# Mutations in a minibinder against a DUF1508 domain-containing protein

The target is a DUF1508 domain-containing protein from Flavobacteriaceae.

Target sequence: MTKPYYEIKKTITNEYYFNLKTSEGEIILYGEVFKSLEECKQQIIFIKQYAYDYDYYHSKLTKDNKHYFYLYLNEDTLLGKSNTYNTEEAKELGIASVMLYATVATIKNFSEEEE

Starting binder sequence: QKLIPSKYSAEDVIKLDKAGKFDELKEAARDFPQNGLASYKKLIVFLRKNGYGKNTPEKKRLMTIVINEARKFLQ

Structure prediction before any mutation:
């Protein structure tokens, strides 16, 4: 069976970012952009430490009333951002997916394969 | 592989937690009747709607147990 994973990629400006993907390949959490691979990996380590605690998930609405959430440790430490969802229920299932997958997901680094 | 689905409901999980029956709670979470990962996701959402997983350590205990049992399906 395919396991969930963090997909690390590089931007055209040589910065690093990750996406947390389910076993079916759905992206459930987007990381920020980092200047270095080590910063990107450190963010994944923090996510693995805190993702099981529902208190770090913060729900938001877009101007179009789509639902999304942030995962953050505190005001200064954003760990990740979700897709938008059409309903609150779909967003809550997305939170549950991150809570389940984040700590068991492996790291797959695609930033070096493009050389 | 699973012969008979668990007869525990989502409400049963909450009742066991409130009763302090920790060993039975782990069994209920392990044998939750809607097989597979989707069933655990729905249970997590149900628990959140009932105030678990936020505000206090006591309310986080149940969510932590359920998540730990659900992770076994990912291994």
């Amino acid at each position: 069976m395919t396991k969930p994973y963090y997909e690390i990629k590089k931007t055209i400006t040589n910065e690093y970012y990750f996406n947390l993907k389910t076993s079916e390949g759905e992206i459930i959490l987007y990381g920020e952009v980092f200047k270095s691979l080590e910063e990107c990996k450190q963010q994944i380590i923090f996510i693995k430490q805190y993702a099981y605690d529902y208190d770090y998930y913060h729900s938001k609405l877009t101007k179009d009333n789509k639902h999304y959430f942030y995962l953050y440790l505190n005001e200064d430490t954003l760990l990740g951002k979700s897709n938008t969802y059409n309903t609150e229920e779909a967003k809550e299932l997305g939170i549950a997916s991150v809570m389940l997958y984040a700590t068991v997901a492996t790291i797959k680094n695609f930033s070096e394969e493009e050389e | 592989q699973k012969l008979i689905p668990s007869k525990y409901s989502a409400e049963d999980v909450i009742k066991l937690d409130k009763a302090g029956k920790f060993d039975e709670l782990k069994e209920a979470a392990r044998d939750f009747p809607q097989n597979g990962l989707a069933s655990y996701k729905k249970l997590i959402v149900f628990l959140r709607k009932n105030g678990y997983g936020k505000n206090t350590p006591e309310k986080k205990r149940l969510m932590t147990i359920v998540i730990n049992e659900a992770r076994k399906f990912l291994q």

All structures and binding outcomes described here are computed predictions, not laboratory measurements.

## G to F at position 53

Mutating G to F at position 53, in a binder loop, gives a poorer predicted binder than the starting design. The glycine only grazes target D53, Y54 and D55. The variant cannot be placed reliably on the target, so its contacts offer no explanation, although a bulky ring may fit badly where the loop has only backbone. The starting design remains the template, the best design so far and the basis for the next step.

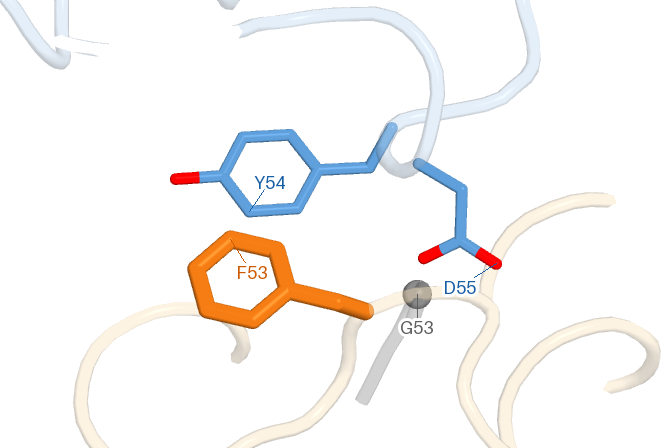
G to F at position 53, with the variant laid onto the template's pose, the old residue in gray, the new one in orange and target Y54 and D55 in blue. In every panel, a dashed line is a polar contact in that particular model; the text counts only contacts that most of the models share.

## N to Q at position 55

With N to Q at position 55, in the same loop, predicted binding is essentially unchanged. The asparagine brushes target D55, and the longer glutamine finds no lasting partner. Neither amide appears to contribute much, and the template keeps N55.

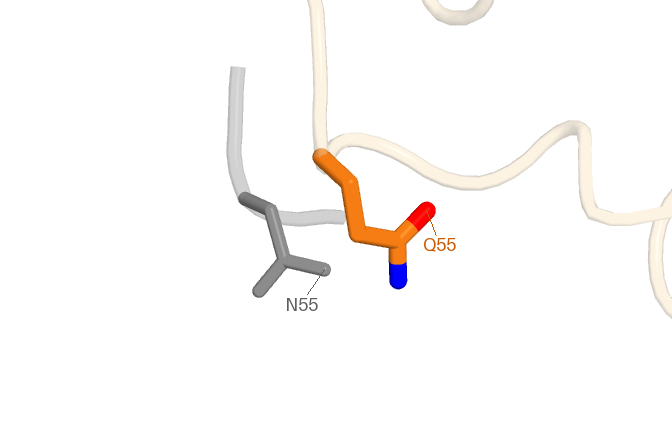
N to Q at position 55, with no target residue near enough to be drawn.

## Y to H at position 40

Changing Y to H at position 40, in binder helix 3, leaves predicted binding about the same. Neither ring holds a steady contact with the target. Elsewhere, binder K60 gains a hydrogen bond and packing with target Y52, and binder M63 meets target M99, but these additions bring no clear benefit. The mutation is not kept.

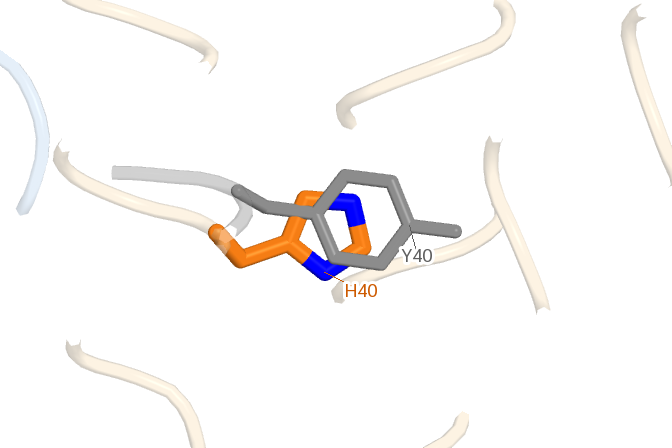
Y to H at position 40, with no target residue within drawing range.

## K to F at position 41

The K to F mutation at position 41, in helix 3, is predicted neither to boost nor to diminish binding. The lysine lies against target A96 and S97 and hydrogen-bonds to S97. Phenylalanine gives up that bond but extends the packing to target L100 and Y101. Meanwhile, binder L37 loses those same two partners, and binder R71 reaches target V104. The gains and losses seem to cancel, and K41 stays.

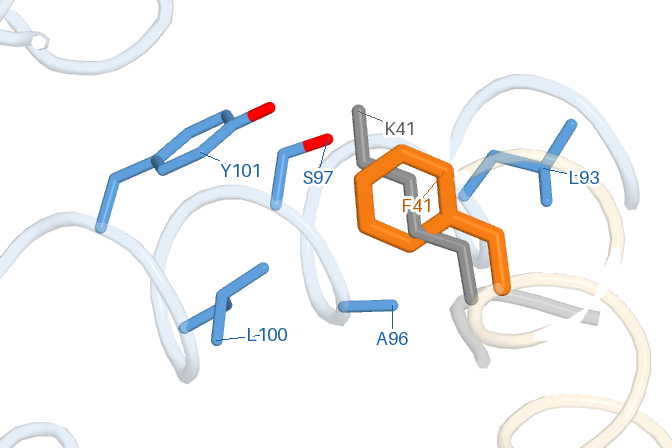
K to F at position 41, beside target L93, A96, S97, L100 and Y101.

## Y to V at position 52

A variant with Y to V at position 52, in the binder loop, is predicted to bind about as tightly as the template. The tyrosine has no stable target contact, whereas the valine's backbone hydrogen-bonds to target Y54, as do the backbones of binder G51 and K54. Binder I44 also gains target M99. In exchange, binder R48 loses its hydrogen bond to target Y54, and binder L37 leaves target L100. The template is unchanged.

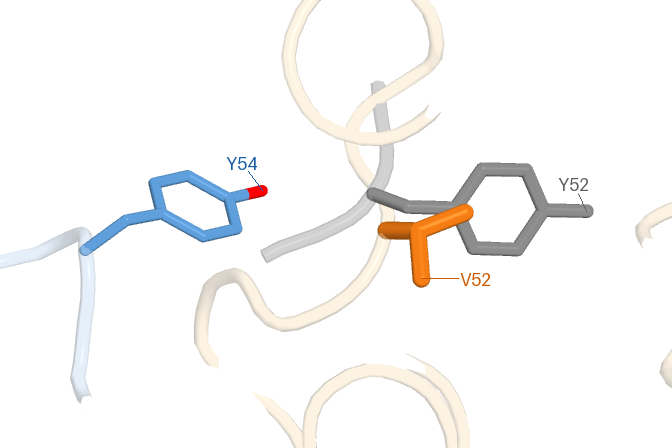
Y to V at binder position 52, shown with target Y54.

## K to W at position 41

Mutating K to W at position 41 is predicted to diminish binding. Tryptophan replaces a lysine that contacts target A96 and S97, and no dependable bound arrangement emerges to show what it does instead. Since phenylalanine is tolerated here, the larger ring is a more likely cause than the lost charge. The template retains lysine.

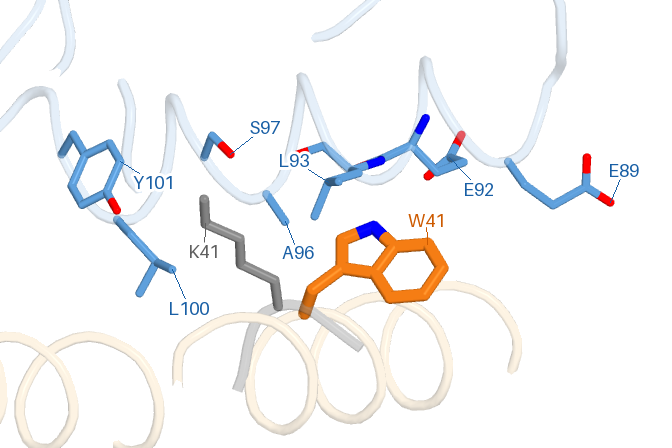
K to W at position 41, with target E89, E92, L93, A96, S97, L100 and Y101.

## Y to S at position 40

With Y to S at position 40, the design is predicted to bind more tightly. The tyrosine makes no steady contact, the serine only skims target L100, and binder L37 and L74 both lose their packing against that leucine. These contacts do not account for the gain. One possibility, consistent with the neutral histidine result, is that removing a ring lets helix 3 sit more comfortably against the target. This variant becomes the template.

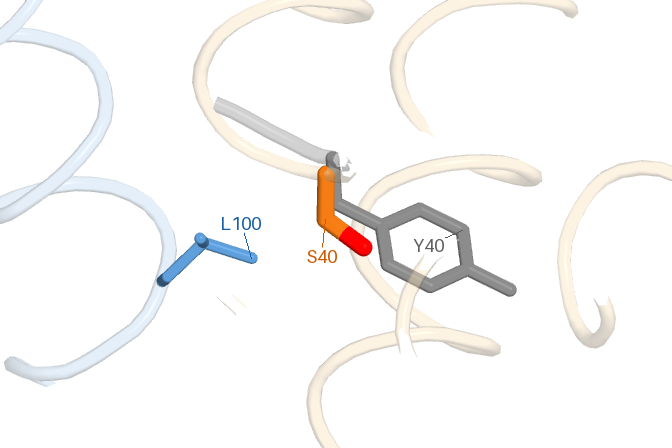
Y to S at position 40, next to target L100.

## S to I at position 40

The next step, S to I at position 40, yields a poorer predicted binder. Isoleucine turns the serine's glancing approach to target L100 into full packing, and binder T64 gains contact with target Y52. Although the new pairing with L100 is hydrophobic, its bulk may cost more than the contact returns. The template keeps S40.

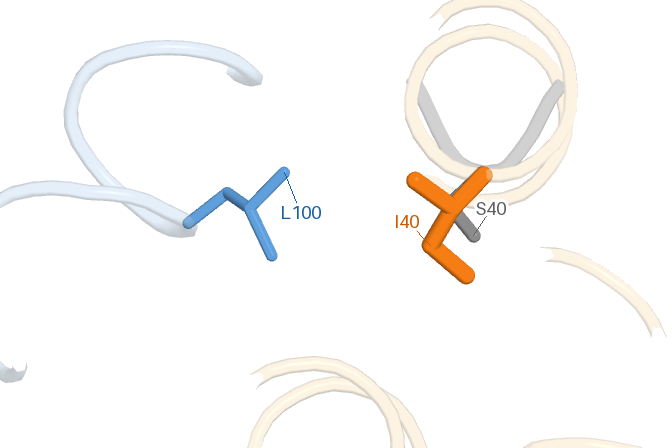
S to I at position 40, with target L100 alongside.

## I to S at position 44

After I to S at position 44, in helix 3, the design is predicted to bind more weakly. The isoleucine rests on target A96 and L100, both nonpolar. The variant docks differently, with the serine hydrogen-bonded to target D53 and lying against target Y54. This shift suggests that a hydrophobic side chain here helps hold the binder in register on the target helix, and I44 is retained.

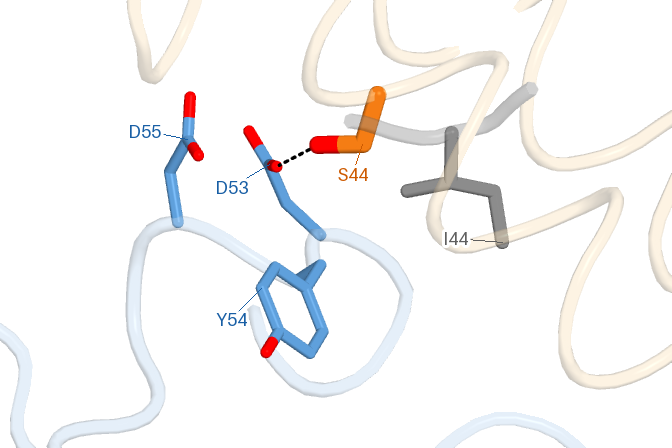
I to S at position 44, with the old binder laid onto the new pose and target D53, Y54 and D55 drawn.

## S to E at position 40

Changing S to E at position 40 is predicted to diminish binding. Glutamate presses against target L100, while binder K41 and I44 lose contact with it. Other interactions appear without compensating: binder R48 packs with target E92, binder L74 with target L100, and binder G53 forms a backbone hydrogen bond with target Y54. A charge beside leucine is probably unfavorable, but size is the simpler explanation, since serine is the smallest residue tried here and the most favored. It stays in the template.

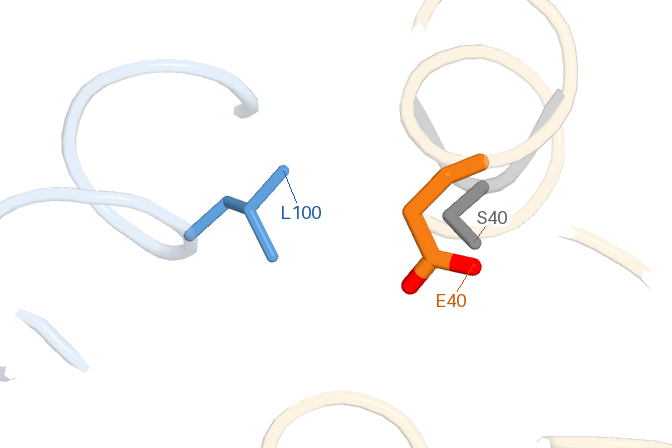
S to E at position 40, shown with target L100.

## T to L at position 64

The T to L mutation at position 64, in binder helix 4, is predicted to boost binding greatly. Threonine hardly reaches target Y52, whereas leucine packs against it. The longer, fully nonpolar side chain plausibly covers the aromatic ring better. Elsewhere, binder I44 moves from target L100 to M99, binder R48 packs with target E92, and the backbones of binder G53 and target Y54 form a hydrogen bond, so the benefit may extend beyond one contact. L64 joins S40 in the template.

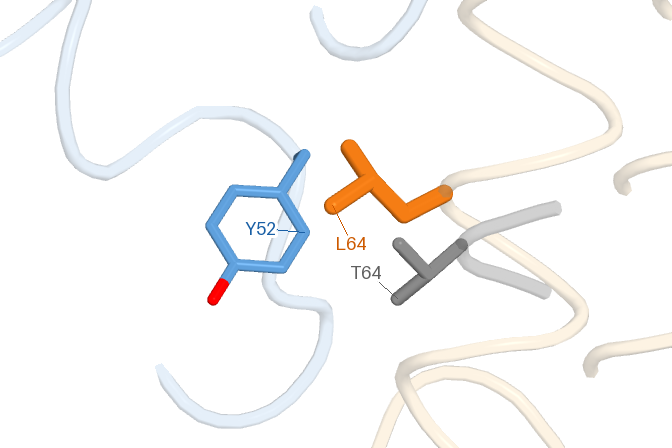
T to L at position 64, beside target Y52.

## L to P at position 74

Introducing L to P at position 74, near the end of helix 4, produces a far poorer predicted binder. The leucine lies against target Y101, while proline has no consistent partner. Binder R71 also loses its hydrogen bonds to the backbone of target M99 and L100. Proline lacks the amide hydrogen that a helix uses, so it may distort the last turn as well as removing a hydrophobic contact. The mutation is discarded.

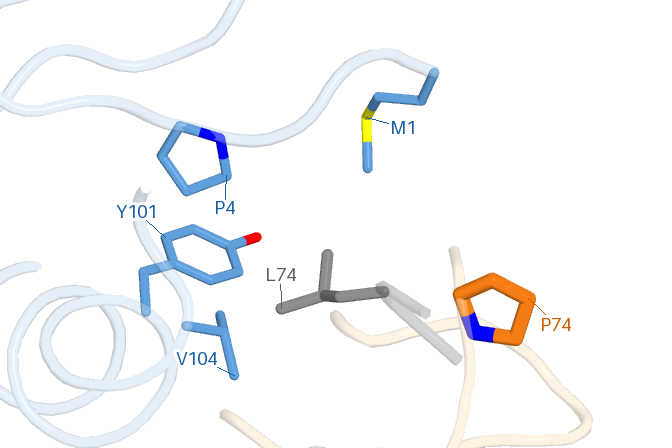
L to P at position 74, with target M1, P4, Y101 and V104.

## L to R at position 74

With L to R at position 74, the design is predicted to bind much more weakly. Arginine does not maintain the contact with target Y101, and binder K41 loses its packing with target L100 and Y101 and its hydrogen bond to the latter. Because arginine suits helices well, the loss of leucine's nonpolar packing is the likelier cause shared with proline. L74 remains.

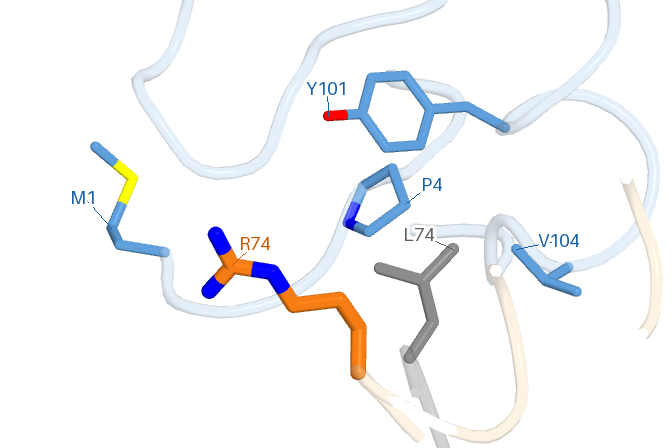
L to R at position 74, near target M1, P4, Y101 and V104.

## L to E at position 74

Mutating L to E at position 74 is predicted to diminish binding sharply. Glutamate leaves target Y101 and makes only a marginal approach to target K3. Binder K41 loses its hydrogen bond to target Y101, and binder I67 loses target L100. With both charges and proline disfavored, this site appears to need a hydrophobic, helix-compatible residue, and the template keeps its leucine.

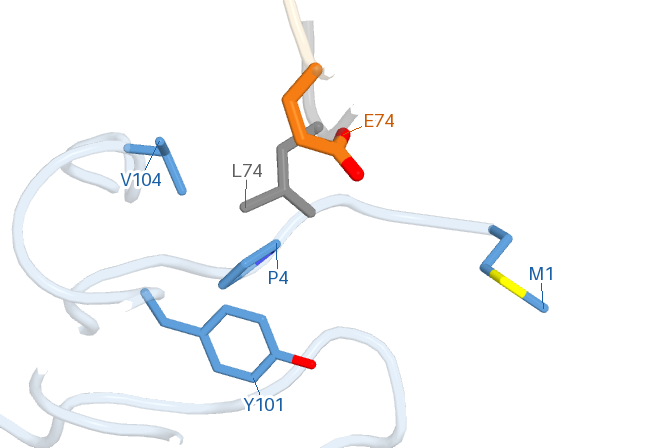
L to E at position 74, drawn with target M1, P4, Y101 and V104.

## I to F at position 67

The I to F mutation at position 67, in helix 4, makes the design a much poorer predicted binder. Both side chains contact target Y52, M99 and L100, and the losses lie elsewhere. Binder K54 comes off target Y54, binder K60 stops packing against target D53, and binder R71 loses its hydrogen bond to the backbone of target M99. The rigid ring may be too large for this site and prop the neighboring surfaces apart. It is not carried forward.

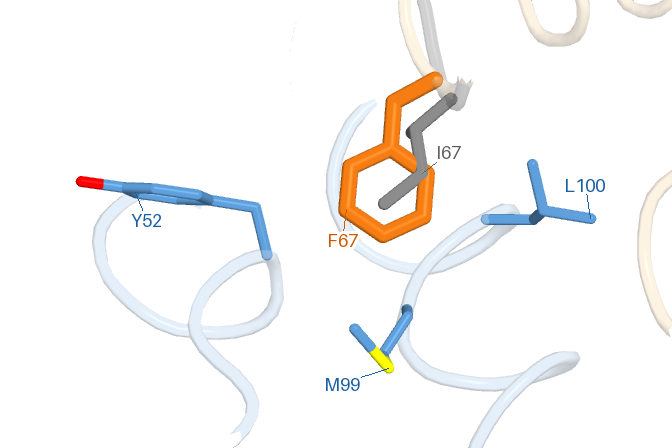
I to F at position 67, among target Y52, M99 and L100.

## G to V at position 53

A variant carrying G to V at position 53 is predicted to bind far more weakly. In the current template, the glycine's backbone hydrogen-bonds to that of target Y54. Valine packs against this tyrosine instead. Binder K54 loses target Y54, binder N55 loses a backbone hydrogen bond to target D55, and binder K60 loses packing with target D53. Together with the phenylalanine result here, this suggests that the loop relies on glycine's small size and flexibility to approach the target. G53 is retained.

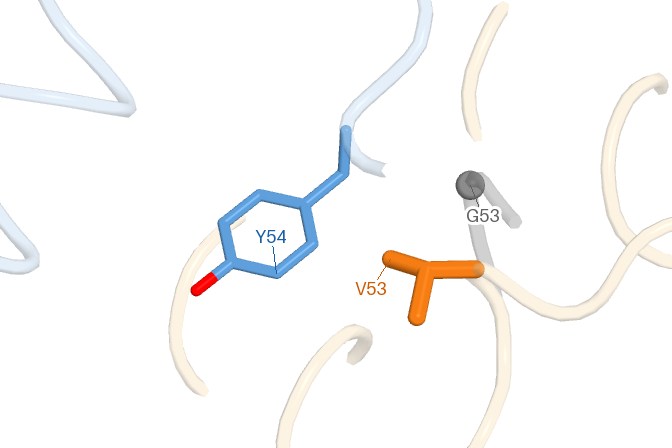
G to V at position 53, next to target Y54.

## K to E at position 42

Reversing a charge with K to E at position 42, in helix 3, makes little difference to predicted binding. Either side chain only brushes target L93. The position seems to lie at the edge of the interface, where charge matters little, and the template is left as it is.

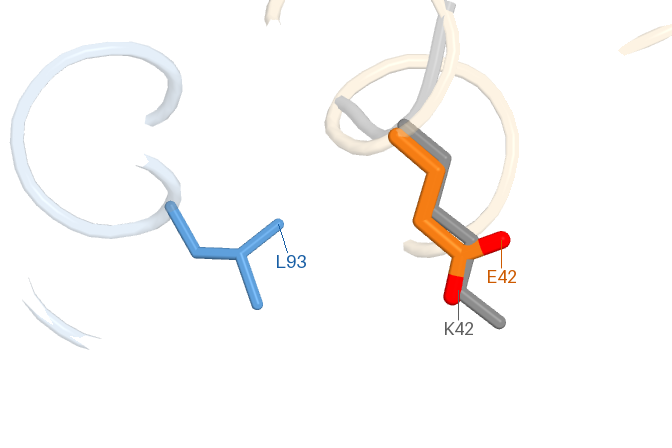
K to E at position 42, shown with target L93.

## I to L at position 67

Changing I to L at position 67 gives a better predicted binder. Leucine keeps the same partners, target Y52, M99 and L100, while binder I44 loses contact with target M99, so the contacts alone do not explain the gain. Leucine matches isoleucine in size but branches farther from the backbone and generally favors helices more. It may therefore fit better without adding the bulk of phenylalanine. L67 enters the template.

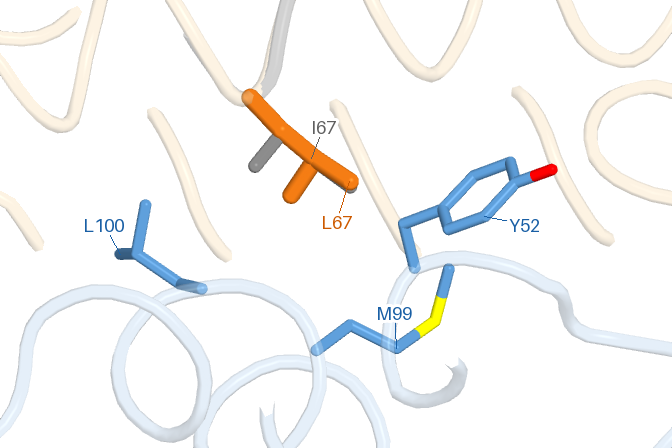
I to L at position 67, with target Y52, M99 and L100.

## R to L at position 48

With R to L at position 48, in helix 3, the design is predicted to bind more tightly. In the template, arginine lies against target Y54 and E92, without the hydrogen bond and salt bridge it makes in the starting design. Leucine keeps target Y54 and exchanges E92 for M99, while binder K41 loses packing with target A96. A compact nonpolar side chain probably suits the tyrosine and methionine better than a long charged one. The mutation is kept.

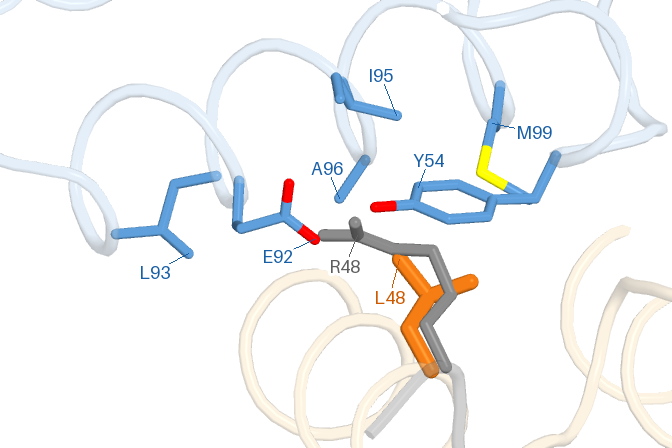
R to L at position 48, with target Y54, E92, L93, I95, A96 and M99.

## The final design

The best design overall combines Y to S at position 40, R to L at position 48, T to L at position 64 and I to L at position 67. It is predicted to bind much more tightly than the starting design, and its interface is modelled with confidence.

Final binder sequence: QKLIPSKYSAEDVIKLDKAGKFDELKEAARDFPQNGLASSKKLIVFLLKNGYGKNTPEKKRLMLIVLNEARKFLQ

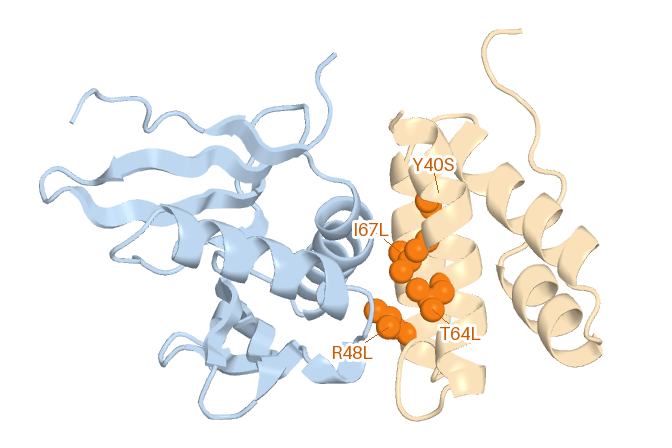
The whole final complex, with the target in pale blue, the binder in pale orange and the side chains that differ from the start as orange spheres.

## What the predictions favor against this target

The predictions favor medium-sized aliphatic side chains over the target's helical face and its neighboring tyrosines. On binder helix 4, L64 covers target Y52 and gives the largest single predicted gain, L67 meets target Y52, M99 and L100, and L74 rests on target P4 and Y101. On helix 3, I44 sits against target A96, and L48 against target Y54 and M99. Binder L37 and V45 extend this surface, though no step tests them.

Polar contacts surround this core. Binder K41 hydrogen-bonds to target S97 and Y101, although phenylalanine is tolerated in its place in the starting design. Binder K60 forms salt bridges with target D53 and D55, and binder R71 hydrogen-bonds to target T103 and the backbone of M99 and L100. The importance of K60 and R71 is inferred from the structure alone.

Small residues are preferred at two binder positions: serine at 40, near target L100, and glycine at 53, where the loop pairs with the backbone of target Y54. The predictions argue against larger residues at either site, tryptophan at 41, serine at 44, phenylalanine at 67, and proline or a charged residue at 74. Overall, they favor hydrophobic side chains sized to the available space over bulkier ones that merely touch the target.